Biochemist: The target is a glutaredoxin domain-containing protein from Actinomycetes: MSNVTIYATDWCPYCKALLRGLEGQEFDLIDVDQDEEAGEWVKSVNNGNRVVPTVLFSDGTHATNPPAAEVIAKLEALA

The starting binder is an antibody Fv: VH: QVKLVQSGAEVKKPGASVKVSCKASGYNFGYDSIAWVRQAPGQGLEWIGEIALFFNRTNYAQKFQGRATMTADTSTSTVYMELSSLRSEDTAVYYCARVKLNGYRMDVWGQGTTVTVSS VL: DIQMTQSPSSLSASVGDRVTITCQASQDITGGLNWYQQKPGKAPKLLIYYASRLQSGVPSRFSGSGSGTDYTFTISSLQPEDIATYYCQQDYGILLTFGGGTKVEIK

The predicted pose of the binder on its target:
Amino acid sequence: MSNVTIYATDWCPYCKALLRGLEGQEFDLIDVDQDEEAGEWVKSVNNGNRVVPTVLFSDGTHATNPPAAEVIAKLEALA
Amino acid sequence: QVKLVQSGAEVKKPGASVKVSCKASGYNFGYDSIAWVRQAPGQGLEWIGEIALFFNRTNYAQKFQGRATMTADTSTSTVYMELSSLRSEDTAVYYCARVKLNGYRMDVWGQGTTVTVSS
Amino acid sequence: DIQMTQSPSSLSASVGDRVTITCQASQDITGGLNWYQQKPGKAPKLLIYYASRLQSGVPSRFSGSGSGTDYTFTISSLQPEDIATYYCQQDYGILLTFGGGTKVEIK
Repeated sequence: MSNVTIYATDWCPYCKALLRGLEGQEFDLIDVDQDEEAGEWVKSVNNGNRVVPTVLFSDGTHATNPPAAEVIAKLEALA
Repeated sequence: QVKLVQSGAEVKKPGASVKVSCKASGYNFGYDSIAWVRQAPGQGLEWIGEIALFFNRTNYAQKFQGRATMTADTSTSTVYMELSSLRSEDTAVYYCARVKLNGYRMDVWGQGTTVTVSS
Repeated sequence: DIQMTQSPSSLSASVGDRVTITCQASQDITGGLNWYQQKPGKAPKLLIYYASRLQSGVPSRFSGSGSGTDYTFTISSLQPEDIATYYCQQDYGILLTFGGGTKVEIK
């Protein structure tokens, strides 16, 4: 298990950009197009919209379409 | 060490099909994707498509829609690319390559499989 | 499809020369561009990814730059072992595409 889960799709350029920026980091990945429950969670934290990428941290906080540097900084704080 | 090992050369007649294998080792097979790229004699690189294993999806260049089929066998860590209704212009070296899930680059390539289509 | 226009199609240069190859995408690809080297009879080899990041084990004389639709690949001082064909490739879209290639020769 990692300290962060990325909710994403493969057709989303912002998802590609985030994953590219997280090179060298450990993360879990969920494809919202294959996981209905994950899709519902993403909507629940985005005012009913299926927004990707959405990031969930092990401390229960989340971020919508964050830059990779923000995710890395948070992971360093959780270490 | 990450490796991609392809099946041997094939000689086919027009109208036949060919199935090329690409056996992967040294990384999480179900995570990164496998792309197929071909190169006709004296020509540039041409992307055929990919099997995105994590996303459980295949994507094909428009030119190959309906003729190319990519499948995977997770128990043997092997991807297959089948090209049907072969024509002489399908004569090429066919490469498989690992596409990193993060970074989306083809960082490891198979040795290539020569497919010759002649009447 | 995102079309990649690579220039020039071939070039000839002396050992030690600075070599520049360009790629232009038919739309903004936000840095999603990779560069490959291919020697005759061999599989391509990744040199540069995400426009400017050097792949591990690749000499520092190779570099990449650019943004939007316009990207540049540079060999700062051409060496005899750099004779090859070079390809750009965009990874922004779901359907990946290559440039037409640039054959580099020693004159």

Where does it sit?

Structural biologist: The structures and binding effects here are inferred by computation, not observed. Numbering runs sequentially along each chain; binder residues carry VH or VL, and the rest are the target's. CDR-H2 covers the target's Thr9, Asp10, Leu29, Asp31 and Gln34. CDR-H3 and VL lie along the helix bearing Pro13, Lys16, Leu19 and Arg20, and reach the loop residues Trp11 and Glu23.

Biochemist: What happens with VH Asn56→Arg, VH Arg105→Lys and VL Tyr92→Trp together?

Structural biologist: Predicted binding is improved, and this becomes the working design. VH Asn56 only grazes Gln34, whereas the longer arginine packs against it and forms a hydrogen bond. VH Lys105 preserves the salt bridge to Glu23, and the broader VL Trp92 ring covers Tyr14 as well as Pro13. Elsewhere, VH Asn102 gains a hydrogen bond to the Gly24 backbone and VH Tyr104 meets Arg20, while VH Leu101 leaves Leu29. No single change can take the credit.

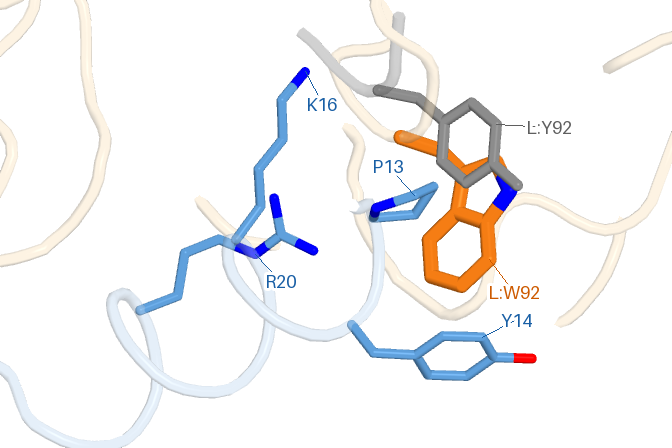
VL Tyr92→Trp near Pro13, Tyr14, Lys16 and Arg20, with the old side chain gray, the new one orange and target residues blue. Only one of the repeated predictions is pictured each time, with dashes for its possible hydrogen bonds; the description keeps to bonds found in a majority of the models.

Biochemist: How about VH Phe54→Tyr, VL Tyr50→Glu and VL Ile94→Tyr?

Structural biologist: That is computed to be strongly unfavorable. In the working design, VH Phe54 lies against Leu29 and Ile30, VL Tyr50 against Arg20, and VL Ile94 against Trp11. The variant has no reliable modelled placement, so we cannot tell which contact suffers.

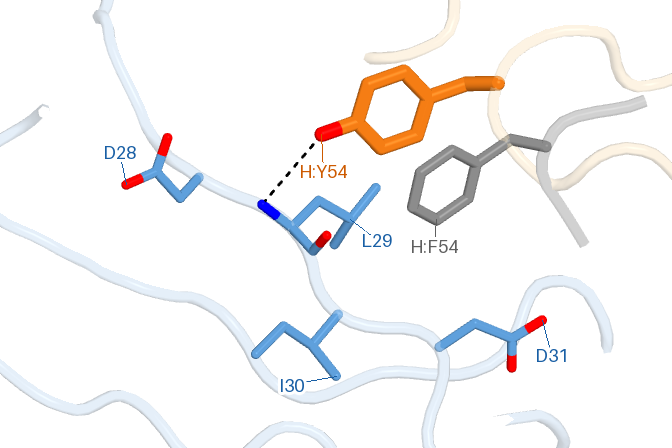
VH Phe54→Tyr beside Asp28, Leu29, Ile30 and Asp31.

Biochemist: And VH Phe55→Leu with VH Arg56→Thr and VL Tyr50→Ile?

Structural biologist: Predicted binding is greatly reduced, again without a trustworthy arrangement of the complex. The changes remove the ring covering Thr9, Asp10 and Asp31, the arginine holding Gln34, and the ring against Arg20. Smaller side chains may leave these surfaces poorly covered.

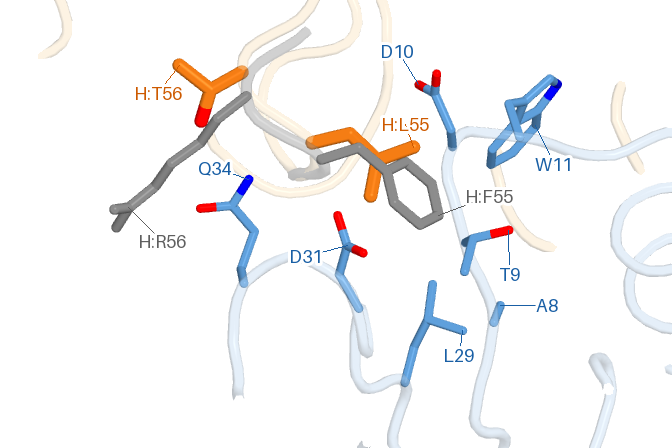
VH Phe55→Leu and VH Arg56→Thr near Thr9, Asp10, Trp11, Leu29, Asp31 and Gln34.

Biochemist: What does VH Phe55→Arg do alone?

Structural biologist: It is predicted to be highly deleterious. Phenylalanine packs on Thr9, Asp10 and Asp31, with its backbone hydrogen-bonded to Gln34. Arginine keeps only the Asp31 packing and forms no salt bridge, despite the acids nearby. VH Phe54 and VH Arg56 also lose Gln34, and new Trp11 contacts from VH Glu50 and VH Ala52 do not compensate. I infer that the flat ring helps seat the whole loop.

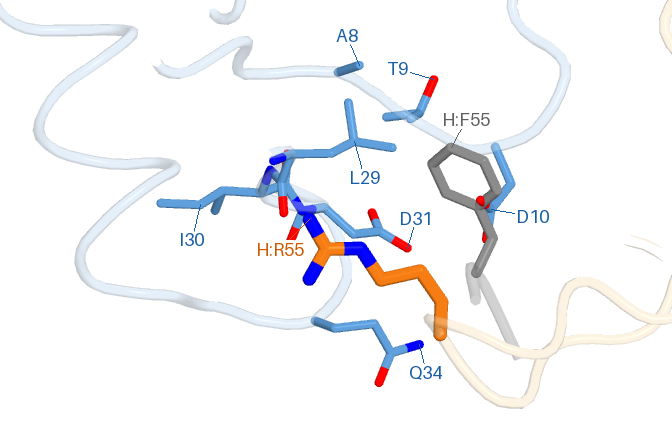
VH Phe55→Arg among Thr9, Asp10, Leu29, Ile30, Asp31 and Gln34.

Biochemist: And VH Arg56→Thr by itself?

Structural biologist: That is expected to reduce affinity, so arginine stays. Both residues pack on Gln34 and hydrogen-bond to it, which leaves no local explanation. Farther away, VH Asn102 loses its bond to Gly24 and VH Tyr104 loses Arg20, so the shorter side chain may shift how the antibody sits.

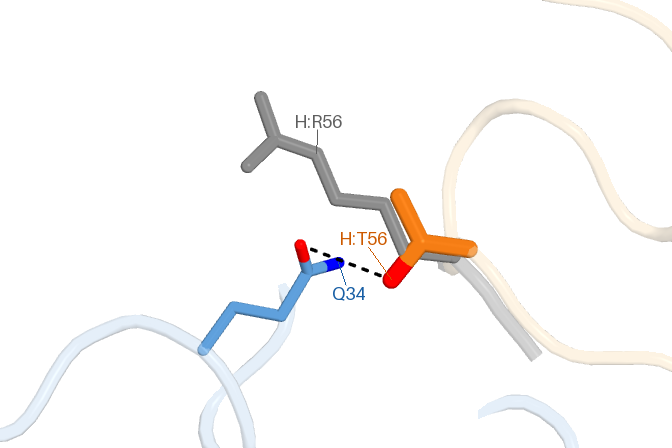
VH Arg56→Thr next to Gln34.

Biochemist: What about VL Ile94→Thr, in CDR-L3?

Structural biologist: Predicted binding is essentially unchanged, and the working design retains isoleucine. Both side chains branch near the backbone and rest against Trp11, so this contact seems to tolerate a smaller, more polar residue.

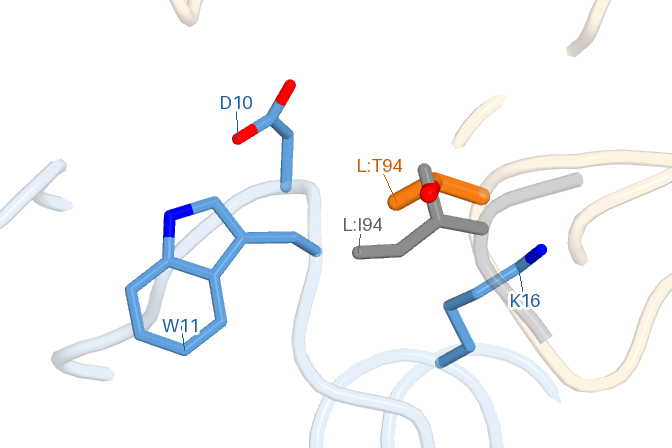
VL Ile94→Thr near Asp10, Trp11 and Lys16.

Biochemist: Suppose we take VH Phe54→Asn, VH Phe55→Met and VH Asn102→Ser.

Structural biologist: The combination is computed to be very unfavorable. VH Asn54 merely brushes Leu29, where phenylalanine packs firmly. VH Met55 touches Leu29 and Asp31 but gives up Thr9 and Asp10, and the CDR-H2 hydrogen bonds to Gln34 disappear. VH Ser102 keeps Gly24 and Phe27 and adds Glu23, but loses the Gln25 backbone. VH Tyr31 and VH Leu101 find new contacts, suggesting a shifted fit. Losing both rings is a plausible cause, though not an isolated one.

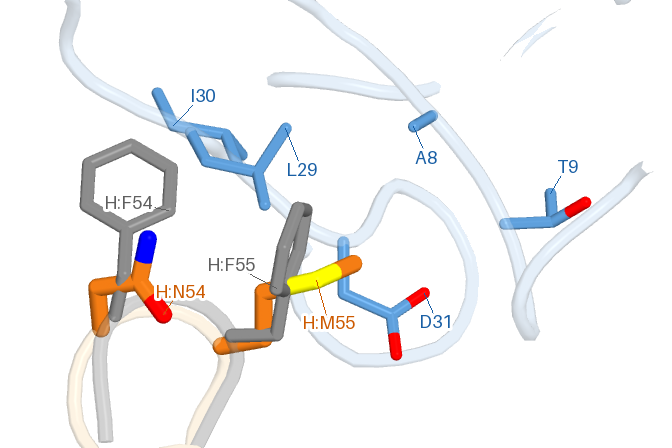
VH Phe55→Met and VH Phe54→Asn near Thr9, Leu29, Ile30 and Asp31, with the old binder laid onto the new pose.

Biochemist: How does VH Val99→Ile, in CDR-H3, fare?

Structural biologist: It is expected to enhance affinity and joins the working design. Neither residue touches the target consistently, so contacts do not explain the gain. The extra carbon might support the loop from within, but that is conjecture.

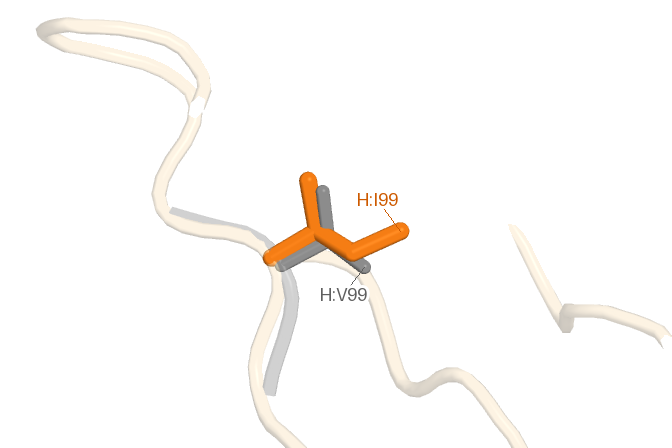
VH Val99→Ile, with no target residue close enough to be drawn.

Biochemist: And VH Phe54→Ile?

Structural biologist: This is predicted to be deleterious. Phenylalanine now spans Leu29, Ile30 and Asp31 along the target's strand, and its backbone bonds to Gln34. Isoleucine retains only Leu29. Being hydrophobic is apparently not enough; the ring's reach and shape seem to matter.

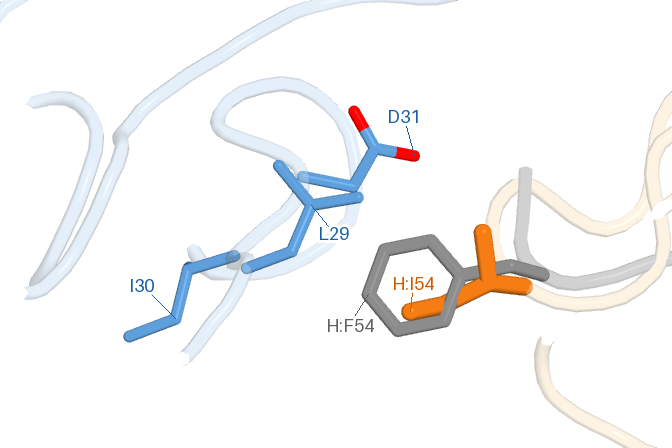
VH Phe54→Ile against Leu29, Ile30 and Asp31.

Biochemist: What comes of VH Arg57→Thr?

Structural biologist: It is predicted to be roughly neutral, and arginine remains. Salt bridges to Asp10 and Asp33 give way to a hydrogen bond to Asp10, with packing there preserved. Perhaps those charge pairs add little because water competes for the same groups.

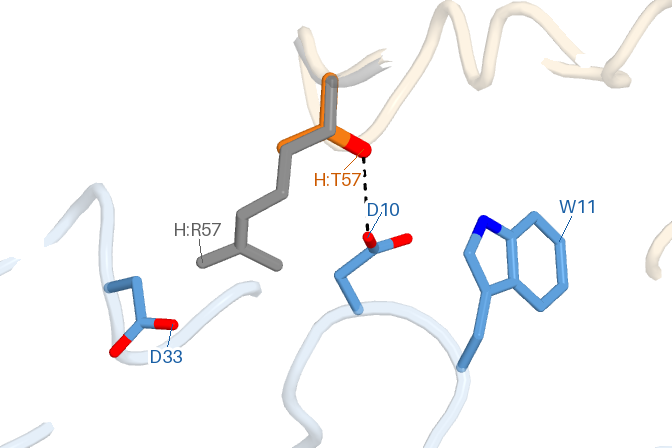
VH Arg57→Thr near Asp10, Trp11 and Asp33.

Biochemist: Over in CDR-H1, what about VH Tyr31→Met?

Structural biologist: Predicted binding is reduced. Tyrosine packs against Leu29, while methionine hardly reaches it. A rigid ring probably covers this hydrophobic side chain better than a flexible chain does.

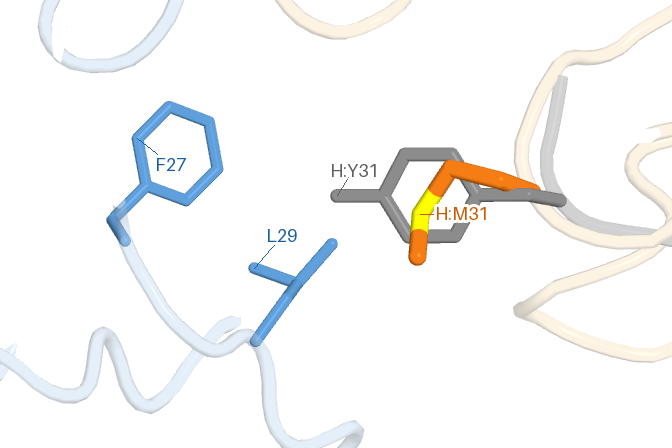
VH Tyr31→Met beside Phe27 and Leu29.

Biochemist: And VH Arg56→Asn with VL Tyr50→Gln and VL Trp92→Val?

Structural biologist: Together they are computed to be unfavorable. VH Asn56 has only a faint contact with Gln34, and the small VL Val92 leaves Pro13 and Tyr14, just skimming Lys16 and Arg20. VL Gln50 still packs on Arg20 and gains a hydrogen bond to its backbone, while VL Arg53 loses one. The lost packing could explain the result, but the effects cannot be separated.

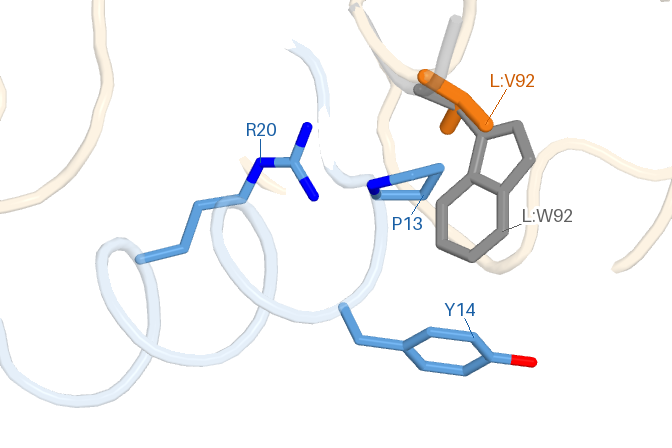
VL Trp92→Val near Pro13, Tyr14 and Arg20.

Biochemist: What about the framework change VL Tyr49→Ile?

Structural biologist: Predicted binding is greatly improved, and this becomes the working design. Tyrosine packs on Glu23 and hydrogen-bonds to it; isoleucine keeps only the packing. VH Lys105, however, now packs against Glu23 as well as forming its salt bridge. In this model VL Arg53 also pairs with that glutamate, and VL Gln55 hydrogen-bonds to it. Removing the bulky ring may let Glu23 settle among these partners.

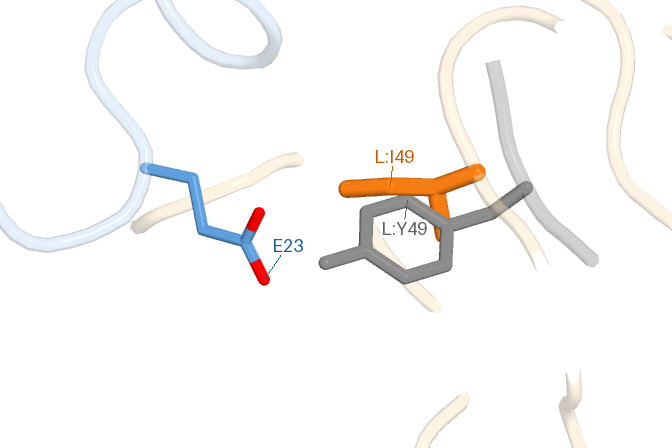
VL Tyr49→Ile next to Glu23.

Biochemist: And VH Asn102→His?

Structural biologist: That is expected to reduce affinity, so asparagine stays. Its amide hydrogen-bonds to the backbone of Gly24 and Gln25, and it packs on Phe27. Histidine keeps only the packing, probably because its ring cannot present polar atoms in the geometry this target loop needs.

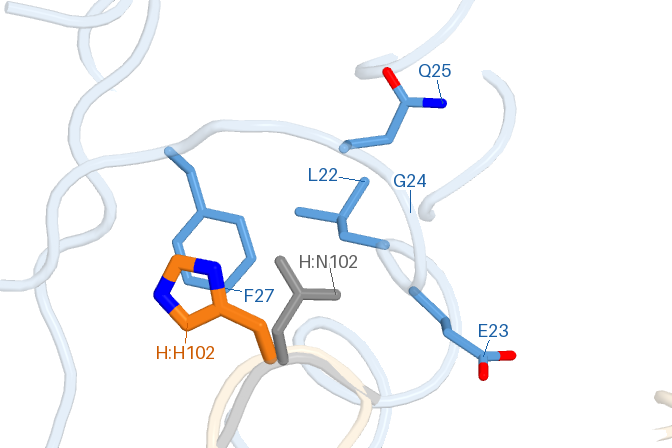
VH Asn102→His near Leu22, Glu23, Gly24, Gln25 and Phe27.

Biochemist: How do VH Tyr31→Asn, VH Phe54→Ile and VH Phe55→Tyr do together?

Structural biologist: They are predicted to be severely deleterious. VH Asn31 and VH Ile54 have no lasting target contact. VH Tyr55 touches Asp10, Asp31 and Gln34 but loses Thr9 and Leu29, so all three positions release Leu29. VH Arg56 also lets go of Gln34. VH Phe54→Ile is already unfavorable alone, so we cannot judge the tyrosine separately.

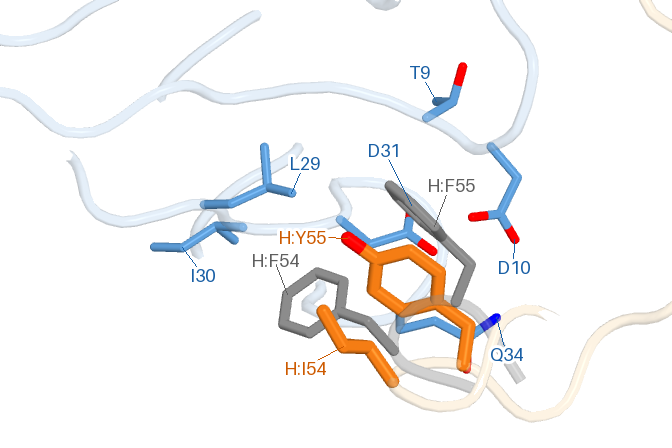
VH Phe55→Tyr and VH Phe54→Ile near Thr9, Asp10, Leu29, Ile30, Asp31 and Gln34.

Biochemist: Which design comes out best overall?

Structural biologist: The one carrying VH Asn56→Arg, VH Val99→Ile, VH Arg105→Lys, VL Tyr49→Ile and VL Tyr92→Trp. Its predicted binding is greatly improved over the start, and its interface is modelled with confidence.

Its sequence is: VH: QVKLVQSGAEVKKPGASVKVSCKASGYNFGYDSIAWVRQAPGQGLEWIGEIALFFRRTNYAQKFQGRATMTADTSTSTVYMELSSLRSEDTAVYYCARIKLNGYKMDVWGQGTTVTVSS VL: DIQMTQSPSSLSASVGDRVTITCQASQDITGGLNWYQQKPGKAPKLLIIYASRLQSGVPSRFSGSGSGTDYTFTISSLQPEDIATYYCQQDWGILLTFGGGTKVEIK

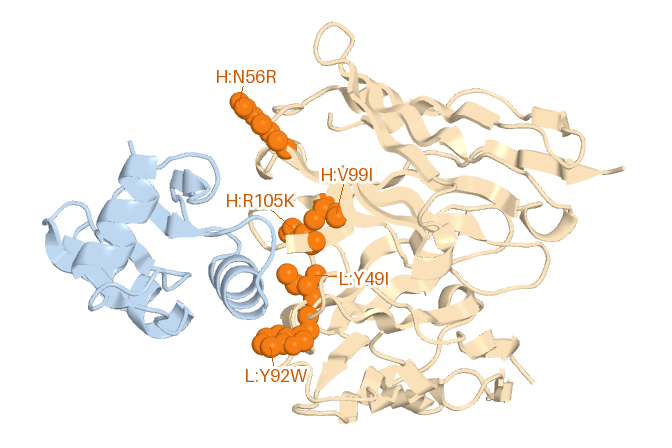
The whole final complex, with the target pale blue, the binder pale orange and side chains that differ from the start as orange spheres.

Biochemist: So what does this target want from a binder?

Structural biologist: The predictions favor aromatic rings over the patch around Leu29 and Asp31: phenylalanine at VH 54 and 55, and tyrosine at VH 31. Beside them, arginine at VH 56 holds Gln34. The Gly24–Gln25 backbone suits the small amide of VH Asn102. Glu23 is best served by a compact hydrophobic residue at VL 49, with VH Lys105 and VL Arg53 supplying positive charge. Isoleucine is preferred at VH 99, away from the target.

Along the helix, the best model has VL Trp92 over Pro13 and Tyr14, VH Tyr104 on Lys16 and Leu19, and VL Tyr50 and VL Asp91 on Arg20, though none of these is tested alone. VH 57 and VL 94 each tolerate threonine.

The predictions argue against replacing the rings around Leu29 with aliphatic or charged side chains, even where nearby acids seem to invite arginine. They also disfavor threonine at VH 56, histidine at VH 102, and keeping the bulky tyrosine at VL 49 for the sake of its hydrogen bond.